Engineer: A tyrosine on our target, bacterial RNA polymerase subunit sigma-24, offers the starting minibinder both a ring to lean on and hydrogen bonds.

The target is: MATFEAIVSTYEGALLRYAHRLLQNRDTAQDVVQDTFIRLYRTWQDPFEPGPAIQTWLYRVAHNSAVDHVRRESRMESLHLKHAAEHAEETAPAPDQHLCAVGDEAERAARALETLSLRDRQLILLKVYEEKSYKEISAITGLSVSNVGYSLHHAMKKLAAALHESTPPPSP

The starting binder is: MREKVERIIEQANKDIEYAEKNPNEEGEERLDDAYFYAFKGILIVIDLGPTPENRELGRELLEEARKLFEALERVEARMQ

A model of the two together, with the target as the first chain:
């Protein structure tokens, strides 16, 4: 039997890295992880052991929290743009402060990953970084095992296409 | 880190070669494995820190990943 603090210590680091890669926003990732452990604390009625069951639960809750944060941010952004269109802009972003158009291959790869939907990013991150099996991903996402395989293959094709389009053609 | 990258590329190429020679269900599984290795390479590039050594490694790995994707698409098309 593990204490709540032992579970947090075991999983917090991994969960934060996962959320940060998923959301690409440190502050939002921290909020998601905090919400996840607050929820674990509030539902802590059974003894938990470190292992697949609690790990699956933590990743599922973190994903649902991340989806909620993304939806809220999209709604707020839409409302903000609508209000800005009705009034004169007070502050416009400065569009020309950086000149990293094409330079770093790591930046190009990161931009390609950002073109994917949240679900597609989740599948790739769970499979490649977290090295989860199709059964584990099925338990985390709620997809059937066959749908995990299909969806992951499709997501990987999208990423490959995005990278291919951003690559300059070779010189003749 | 360079050894890890070389191992990823080597394994992906072995899986592609196997799939090309074995147009069956096991070959298709190996082709999927090769896709996973190529994406692992891309994600490693994203995680590299900003050192001159890592920038060079990142360029090499991303170019090898592009070559792997081209080979994967050619082999997949032939297996159709």
């Amino acid at each position: 039997m593990a204490t709540f603090e032992a579970i947090v210590s075991t999983y917090e680091g991994a969960l934060l890295r996962y959320a940060h890669r998923l959301l690409q926003n440190r502050d939002t990732a921290q909020d998601v992880v905090q919400d996840t452990f607050i929820r674990l604390y509030r539902t802590w009625q059974d003894p938990f052991e470190p292992g697949p069951a609690i790990q699956t639960w933590l990743y599922r809750v973190a994903h649902n929290s991340a989806v909620d944060h993304v939806r809220r941010e999209s709604r707020m952004e839409s409302l903000h743009l609508k209000h800005a269109a009705e009034h004169a802009e007070e502050t416009a972003p400065a569009p020309d402060q950086h000149l990293c158009a094409v330079g770093d291959e790591a930046e190009r790869a990161a931009r390609a990953l950002e073109t994917l939907s949240l679900r597609d990013r989740q599948l790739i991150l769970l499979k490649v970084y977290e090295e989860k099996s199709y059964k584990e991903i099925s338990a985390i996402t709620g997809l059937s095992v066959s749908n995990v395989g299909y969806s992951l293959h499709h997501a990987m094709k999208k990423l490959a296409a995005a990278l291919h389009e951003s690559t300059p053609p070779p010189s003749p | 880190m360079r050894e890890k990258v070389e191992r990823i590329i080597e394994q992906a190429n072995k899986d592609i070669e196997y799939a090309e020679k074995n147009p069956n269900e096991e070959g298709e599984e190996r082709l999927d494995d090769a896709y996973f290795y190529a994406f692992k390479g891309i994600l490693i590039v994203i995680d590299l820190g900003p050192t001159p050594e890592n920038r060079e490694l990142g360029r090499e790995l991303l170019e090898e990943a592009r070559k792997l994707f081209e080979a994967l698409e050619r082999v997949e098309a032939r297996m159709q």

How do they meet?

Analyst: All structures and binding effects here are computed, not measured. That tyrosine is the target's Y129, contacted by L43 and D47 of the binder. Binder helix 2 supplies most of the interface, including F36, F39 and I46, while helix 3 reaches the target's E105, K157 and A160.

Engineer: What does L43R do, in binder helix 2?

Analyst: The mutant ranks worse than the start. Leucine rests against the target's V128 and Y129, whereas arginine leaves no reliable placement for the binder. A charge probably suits this greasy patch poorly.

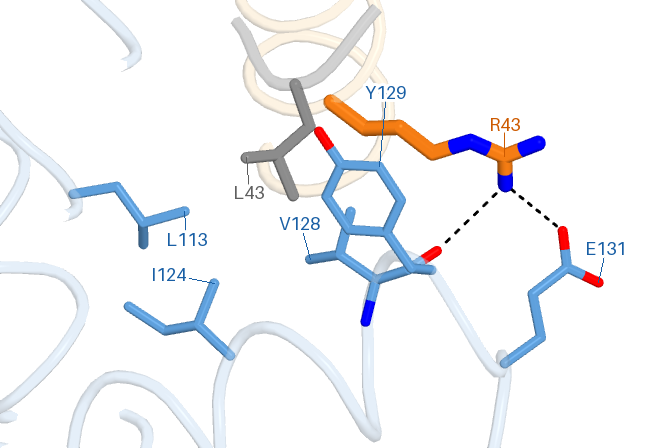
L43R near target V128 and Y129, with the old side chain gray, the new one orange and target residues blue. These views use one predicted model apiece and draw its polar contacts as dashes; the discussion ignores those that don't recur across predictions.

Engineer: And F39Y, a turn earlier?

Analyst: Predicted affinity is lower. Phenylalanine lies against the target's M156 and L159, and with tyrosine the binding mode is uncertain. Burying a hydroxyl among nonpolar side chains may be the cost.

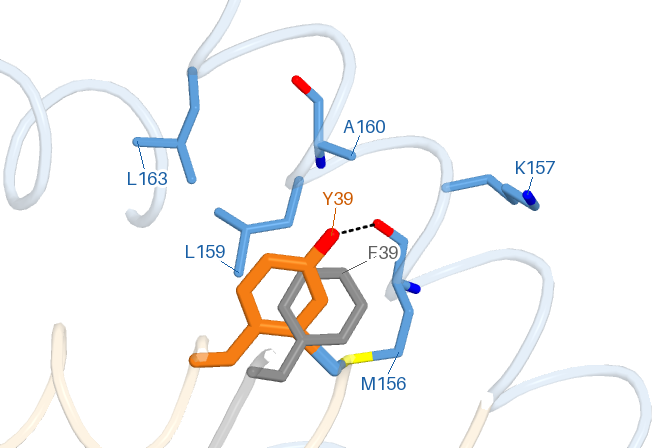
F39Y beside target M156, L159 and L163.

Engineer: What about L62F+R66M, in helix 3?

Analyst: It ranks better and becomes the running best. F62 keeps the contact with target E105 and adds R108. M66 reaches target L163 and H164, where arginine had no lasting partner. Binder L43 and F69 also gain contacts, though I46 loses target L113. Broader nonpolar packing plausibly helps, but neither edit can be credited alone.

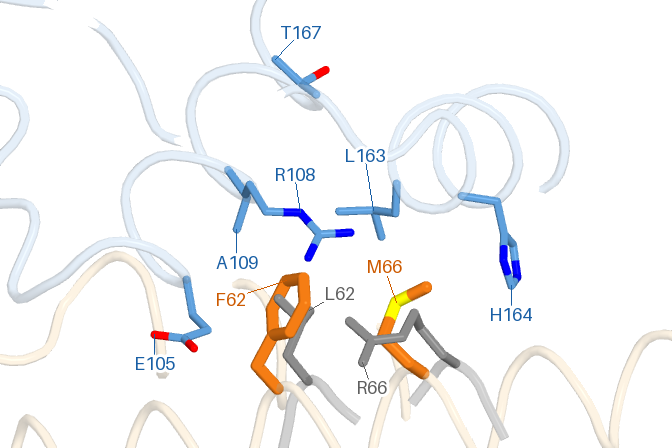
L62F+R66M with target E105, R108, L163 and H164.

Engineer: On that background, how does D47S in helix 2 fare?

Analyst: The predicted effect is negative. Aspartate forms a salt bridge with the target's R21, while the short, neutral serine only grazes Y129. Losing the charge pair is the likely cause.

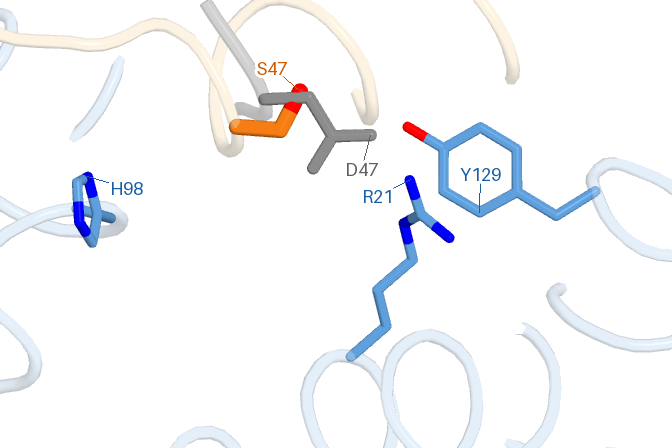
D47S near target R21 and Y129.

Engineer: What of L48V+E76A, in the loop and helix 3?

Analyst: It ranks far lower. Binder L48 ordinarily touches target V102, and E76 pairs with target K157. The mutant cannot be placed with confidence, and either shortened side chain could be responsible.

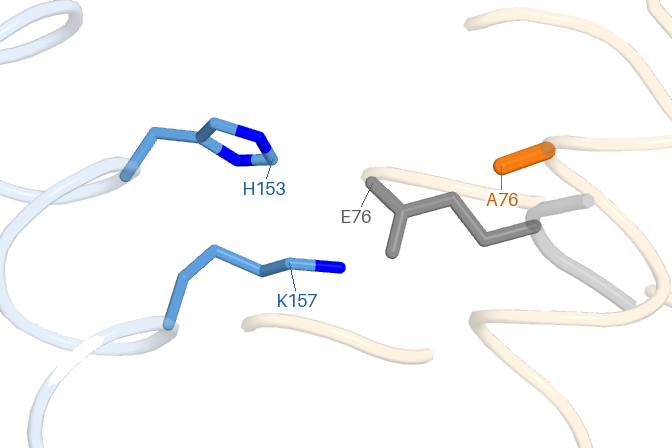
E76A laid onto the earlier design's pose, near target H153 and K157.

Engineer: What happens with L43F?

Analyst: This is expected to be a much stronger binder, and it is carried forward. The ring keeps leucine's contacts with target L125, V128 and Y129 and extends to L113 and I124. It appears to fill a hydrophobic pocket that leucine only partly occupies, which would also explain the arginine result.

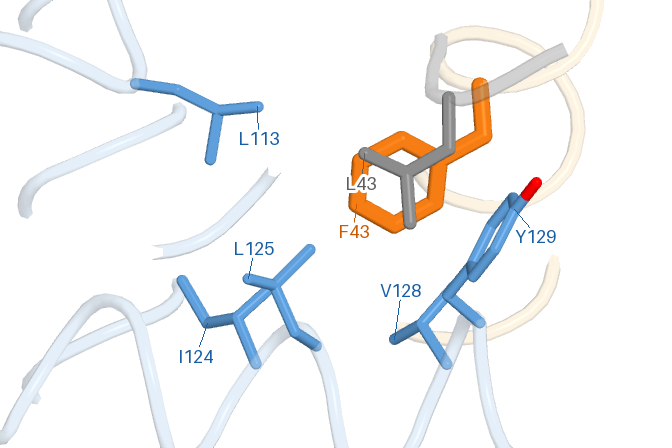
L43F among target L113, I124, L125, V128 and Y129.

Engineer: And I46L, a turn further along?

Analyst: Predicted affinity is higher, so L46 joins the running best. Isoleucine at this stage touches only the target's A109. Leucine adds A110 and R21, with a backbone hydrogen bond to R21, and binder F36 picks up target V128. Moving the branch point away from the backbone seems to improve the fit.

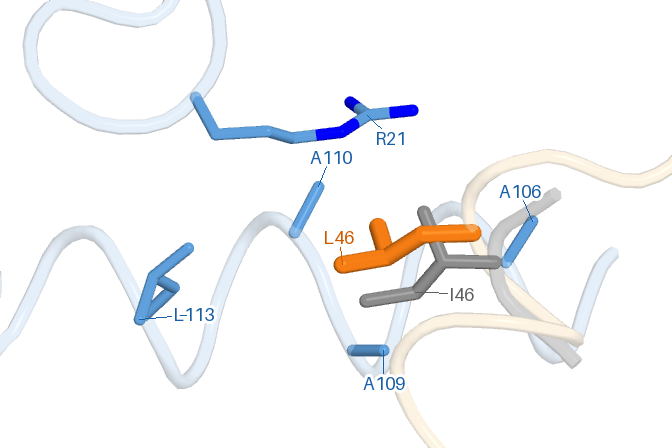
I46L with target R21, A109 and A110.

Engineer: How about F36Y+I42L, both in helix 2?

Analyst: The pair ranks worse. Y36 retains target K127 and V128 but gives up Y134, L152 and M156. L42 merely brushes target A109 and L163, where isoleucine sat against L163. Elsewhere the changes are mixed, with binder L46 trading target R21 for A106, for example. Looser packing may matter, but the edits cannot be separated.

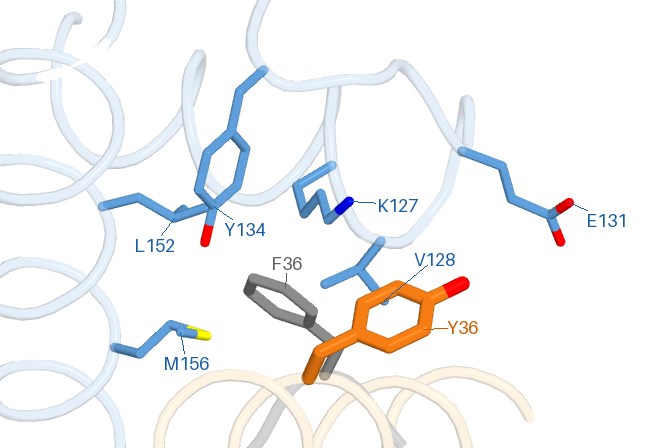
F36Y near target K127, V128, Y134, L152 and M156.

Engineer: What does R59K+E76I do in helix 3?

Analyst: It is expected to be a weaker binder. Lysine touches the target's E105 as arginine does, but isoleucine loses both the salt bridge to K157 and the hydrogen bond to H153. That points toward position 76 without isolating it.

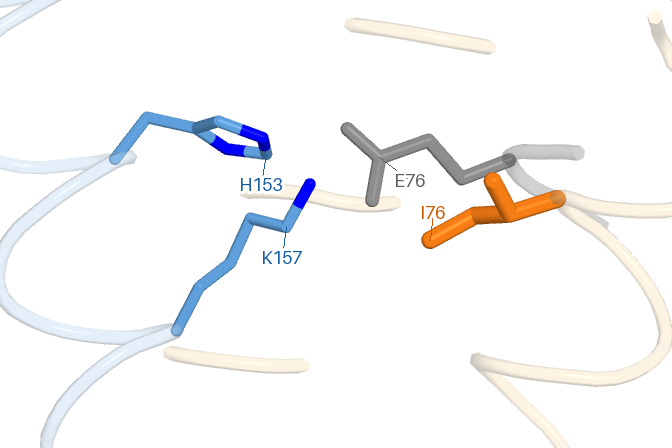
E76I beside target H153 and K157.

Engineer: And D32E+Y35P+R59D+E76Q, across both helices?

Analyst: The predicted effect is strongly negative, with no dependable arrangement of the complex. The original residues contact target H153, M156, E105 and K157, respectively. Proline may distort helix 2, and glutamine cannot keep a salt bridge, but each edit's share is unknown.

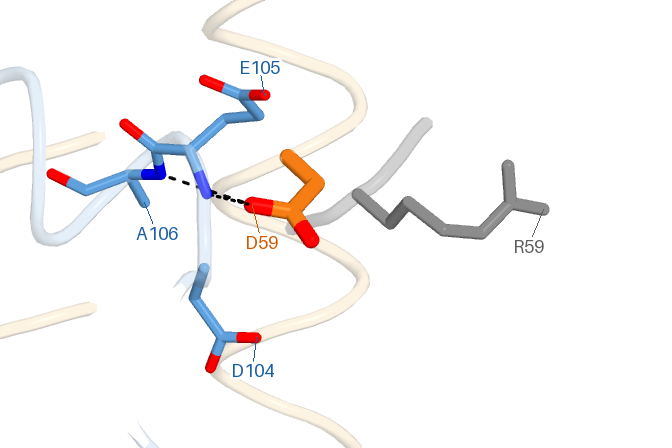
R59D near target D104, E105 and A106.

Engineer: What about K40A+I42E, in helix 2?

Analyst: It ranks far worse, and its docking is uncertain. Alanine removes the lysine that lies on target V128 and pairs with E131. Glutamate brings a charge to where isoleucine meets target L163. Either could be costly.

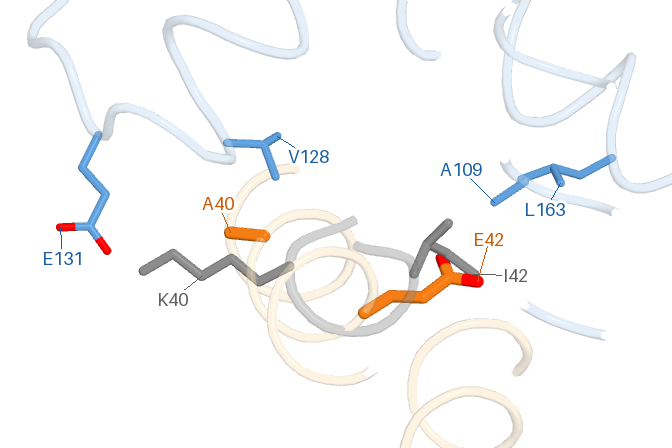
K40A+I42E with target V128, E131 and L163.

Engineer: How does D32T+R59E compare?

Analyst: Predicted affinity is essentially unchanged, so the running best stays. T32 gives up the hydrogen bond to target H153 and only skims Y134 and M156. E59 sits near the like-charged target E105, and binder F36 loses target V128. These contacts look unfavorable and do not explain the even result.

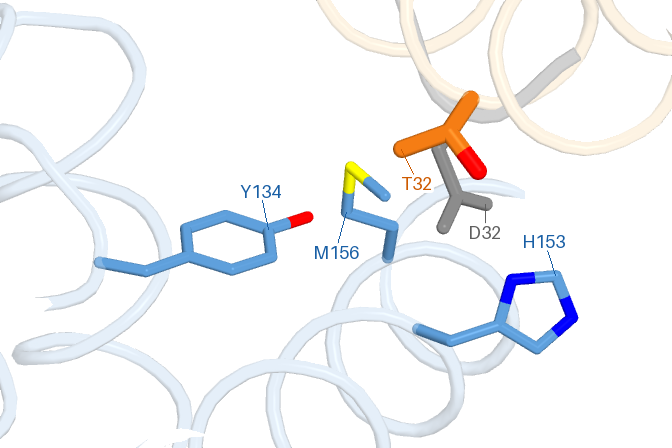
D32T near target Y134, H153 and M156.

Engineer: And F36Y+G41L+F69L+E70A, spanning helices 2 and 3?

Analyst: This mutant ranks higher, and all four edits are kept. Y36 again touches only target K127 and V128, while L69 keeps A160 and loses L163. Position 41 stays off the interface, and A70 drops a faint contact with target H164. Elsewhere, binder F39 gains target L163 and binder E73 hydrogen-bonds to H164, although E76 loses its bond to H153. Those gains may help, as might replacing glycine with helix-favoring leucine, but no single edit is isolated.

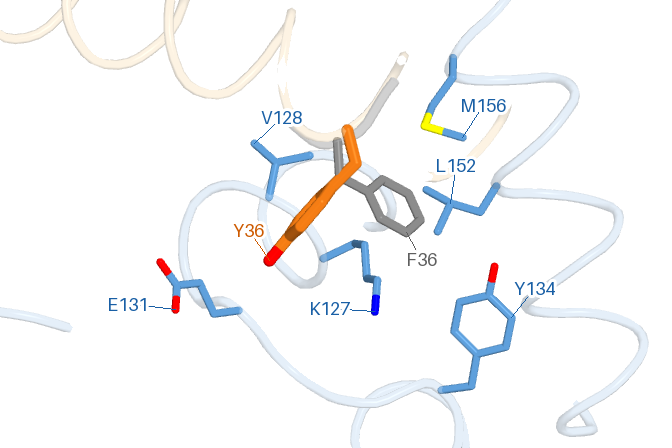
F36Y with target K127, V128, Y134 and M156.

Engineer: What does D47K+F62L do?

Analyst: Predicted affinity is much lower, and no trustworthy pose emerges. Lysine puts a positive charge where aspartate engages target R21 and Y129, probably repelling the arginine. Leucine also removes the ring lying against target E105, A109 and L163, so both may contribute.

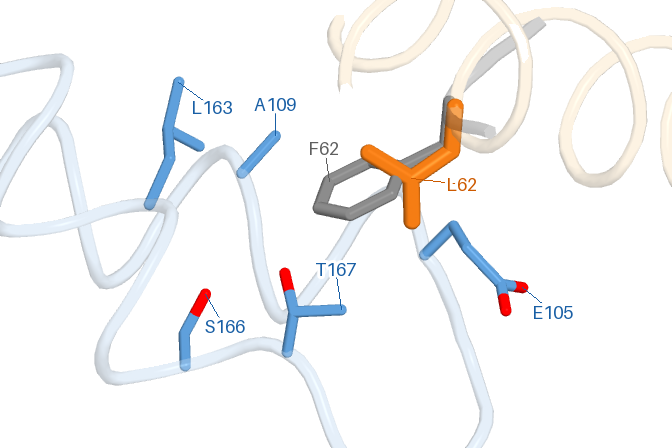
F62L laid onto the earlier design's pose, near target E105, A109 and L163.

Engineer: And K40R+I42V+F43N+E73D?

Analyst: It ranks far lower. N43 keeps only Y129 from the target's hydrophobic pocket. R40 lacks the salt bridge to target E131, V42 scarcely reaches L163, and D73 loses H164. Binder L46 also loses its hydrogen bond, though E76 regains one. Emptying the pocket is a plausible cause among several.

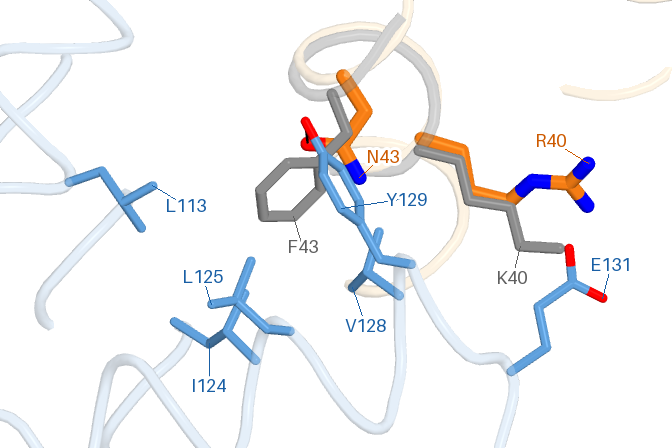
K40R+F43N with target L113, I124, L125, V128, Y129 and E131.

Engineer: Which design is best overall?

Analyst: The one carrying F36Y+G41L+L43F+I46L+L62F+R66M+F69L+E70A. It ranks far better than the start, with a confidently predicted interface.

Its sequence is: MREKVERIIEQANKDIEYAEKNPNEEGEERLDDAYYYAFKLIFIVLDLGPTPENRELGRELFEEAMKLLAALERVEARMQ

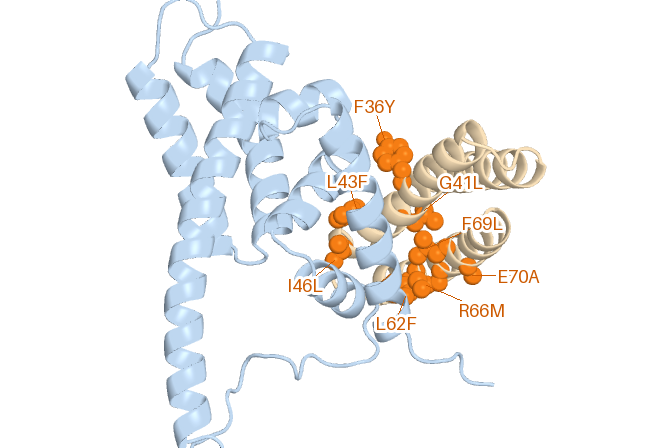
The whole final complex, with the target pale blue, the binder pale orange and side chains that differ from the start as orange spheres.

Engineer: So what does this target want from a binder?

Analyst: The predictions favor a hydrophobic face on helix 2, edged with complementary charges. Single edits give the clearest support: phenylalanine at binder position 43 for the pocket beside target Y129, leucine at 46 against A109 and A110, phenylalanine at 39 against M156 and L159, and aspartate at 47 for R21.

Combined edits suggest, less firmly, keeping binder I42, F62 and M66 around target L163, and pairing binder K40, E73 and E76 with target E131, H164 and K157, respectively. Binder positions 32 and 59 appear more tolerant. The predictions disfavor charged or polar groups at 39 and 43, and probably at 42, along with losing the flanking salt bridges and, more tentatively, placing proline inside helix 2.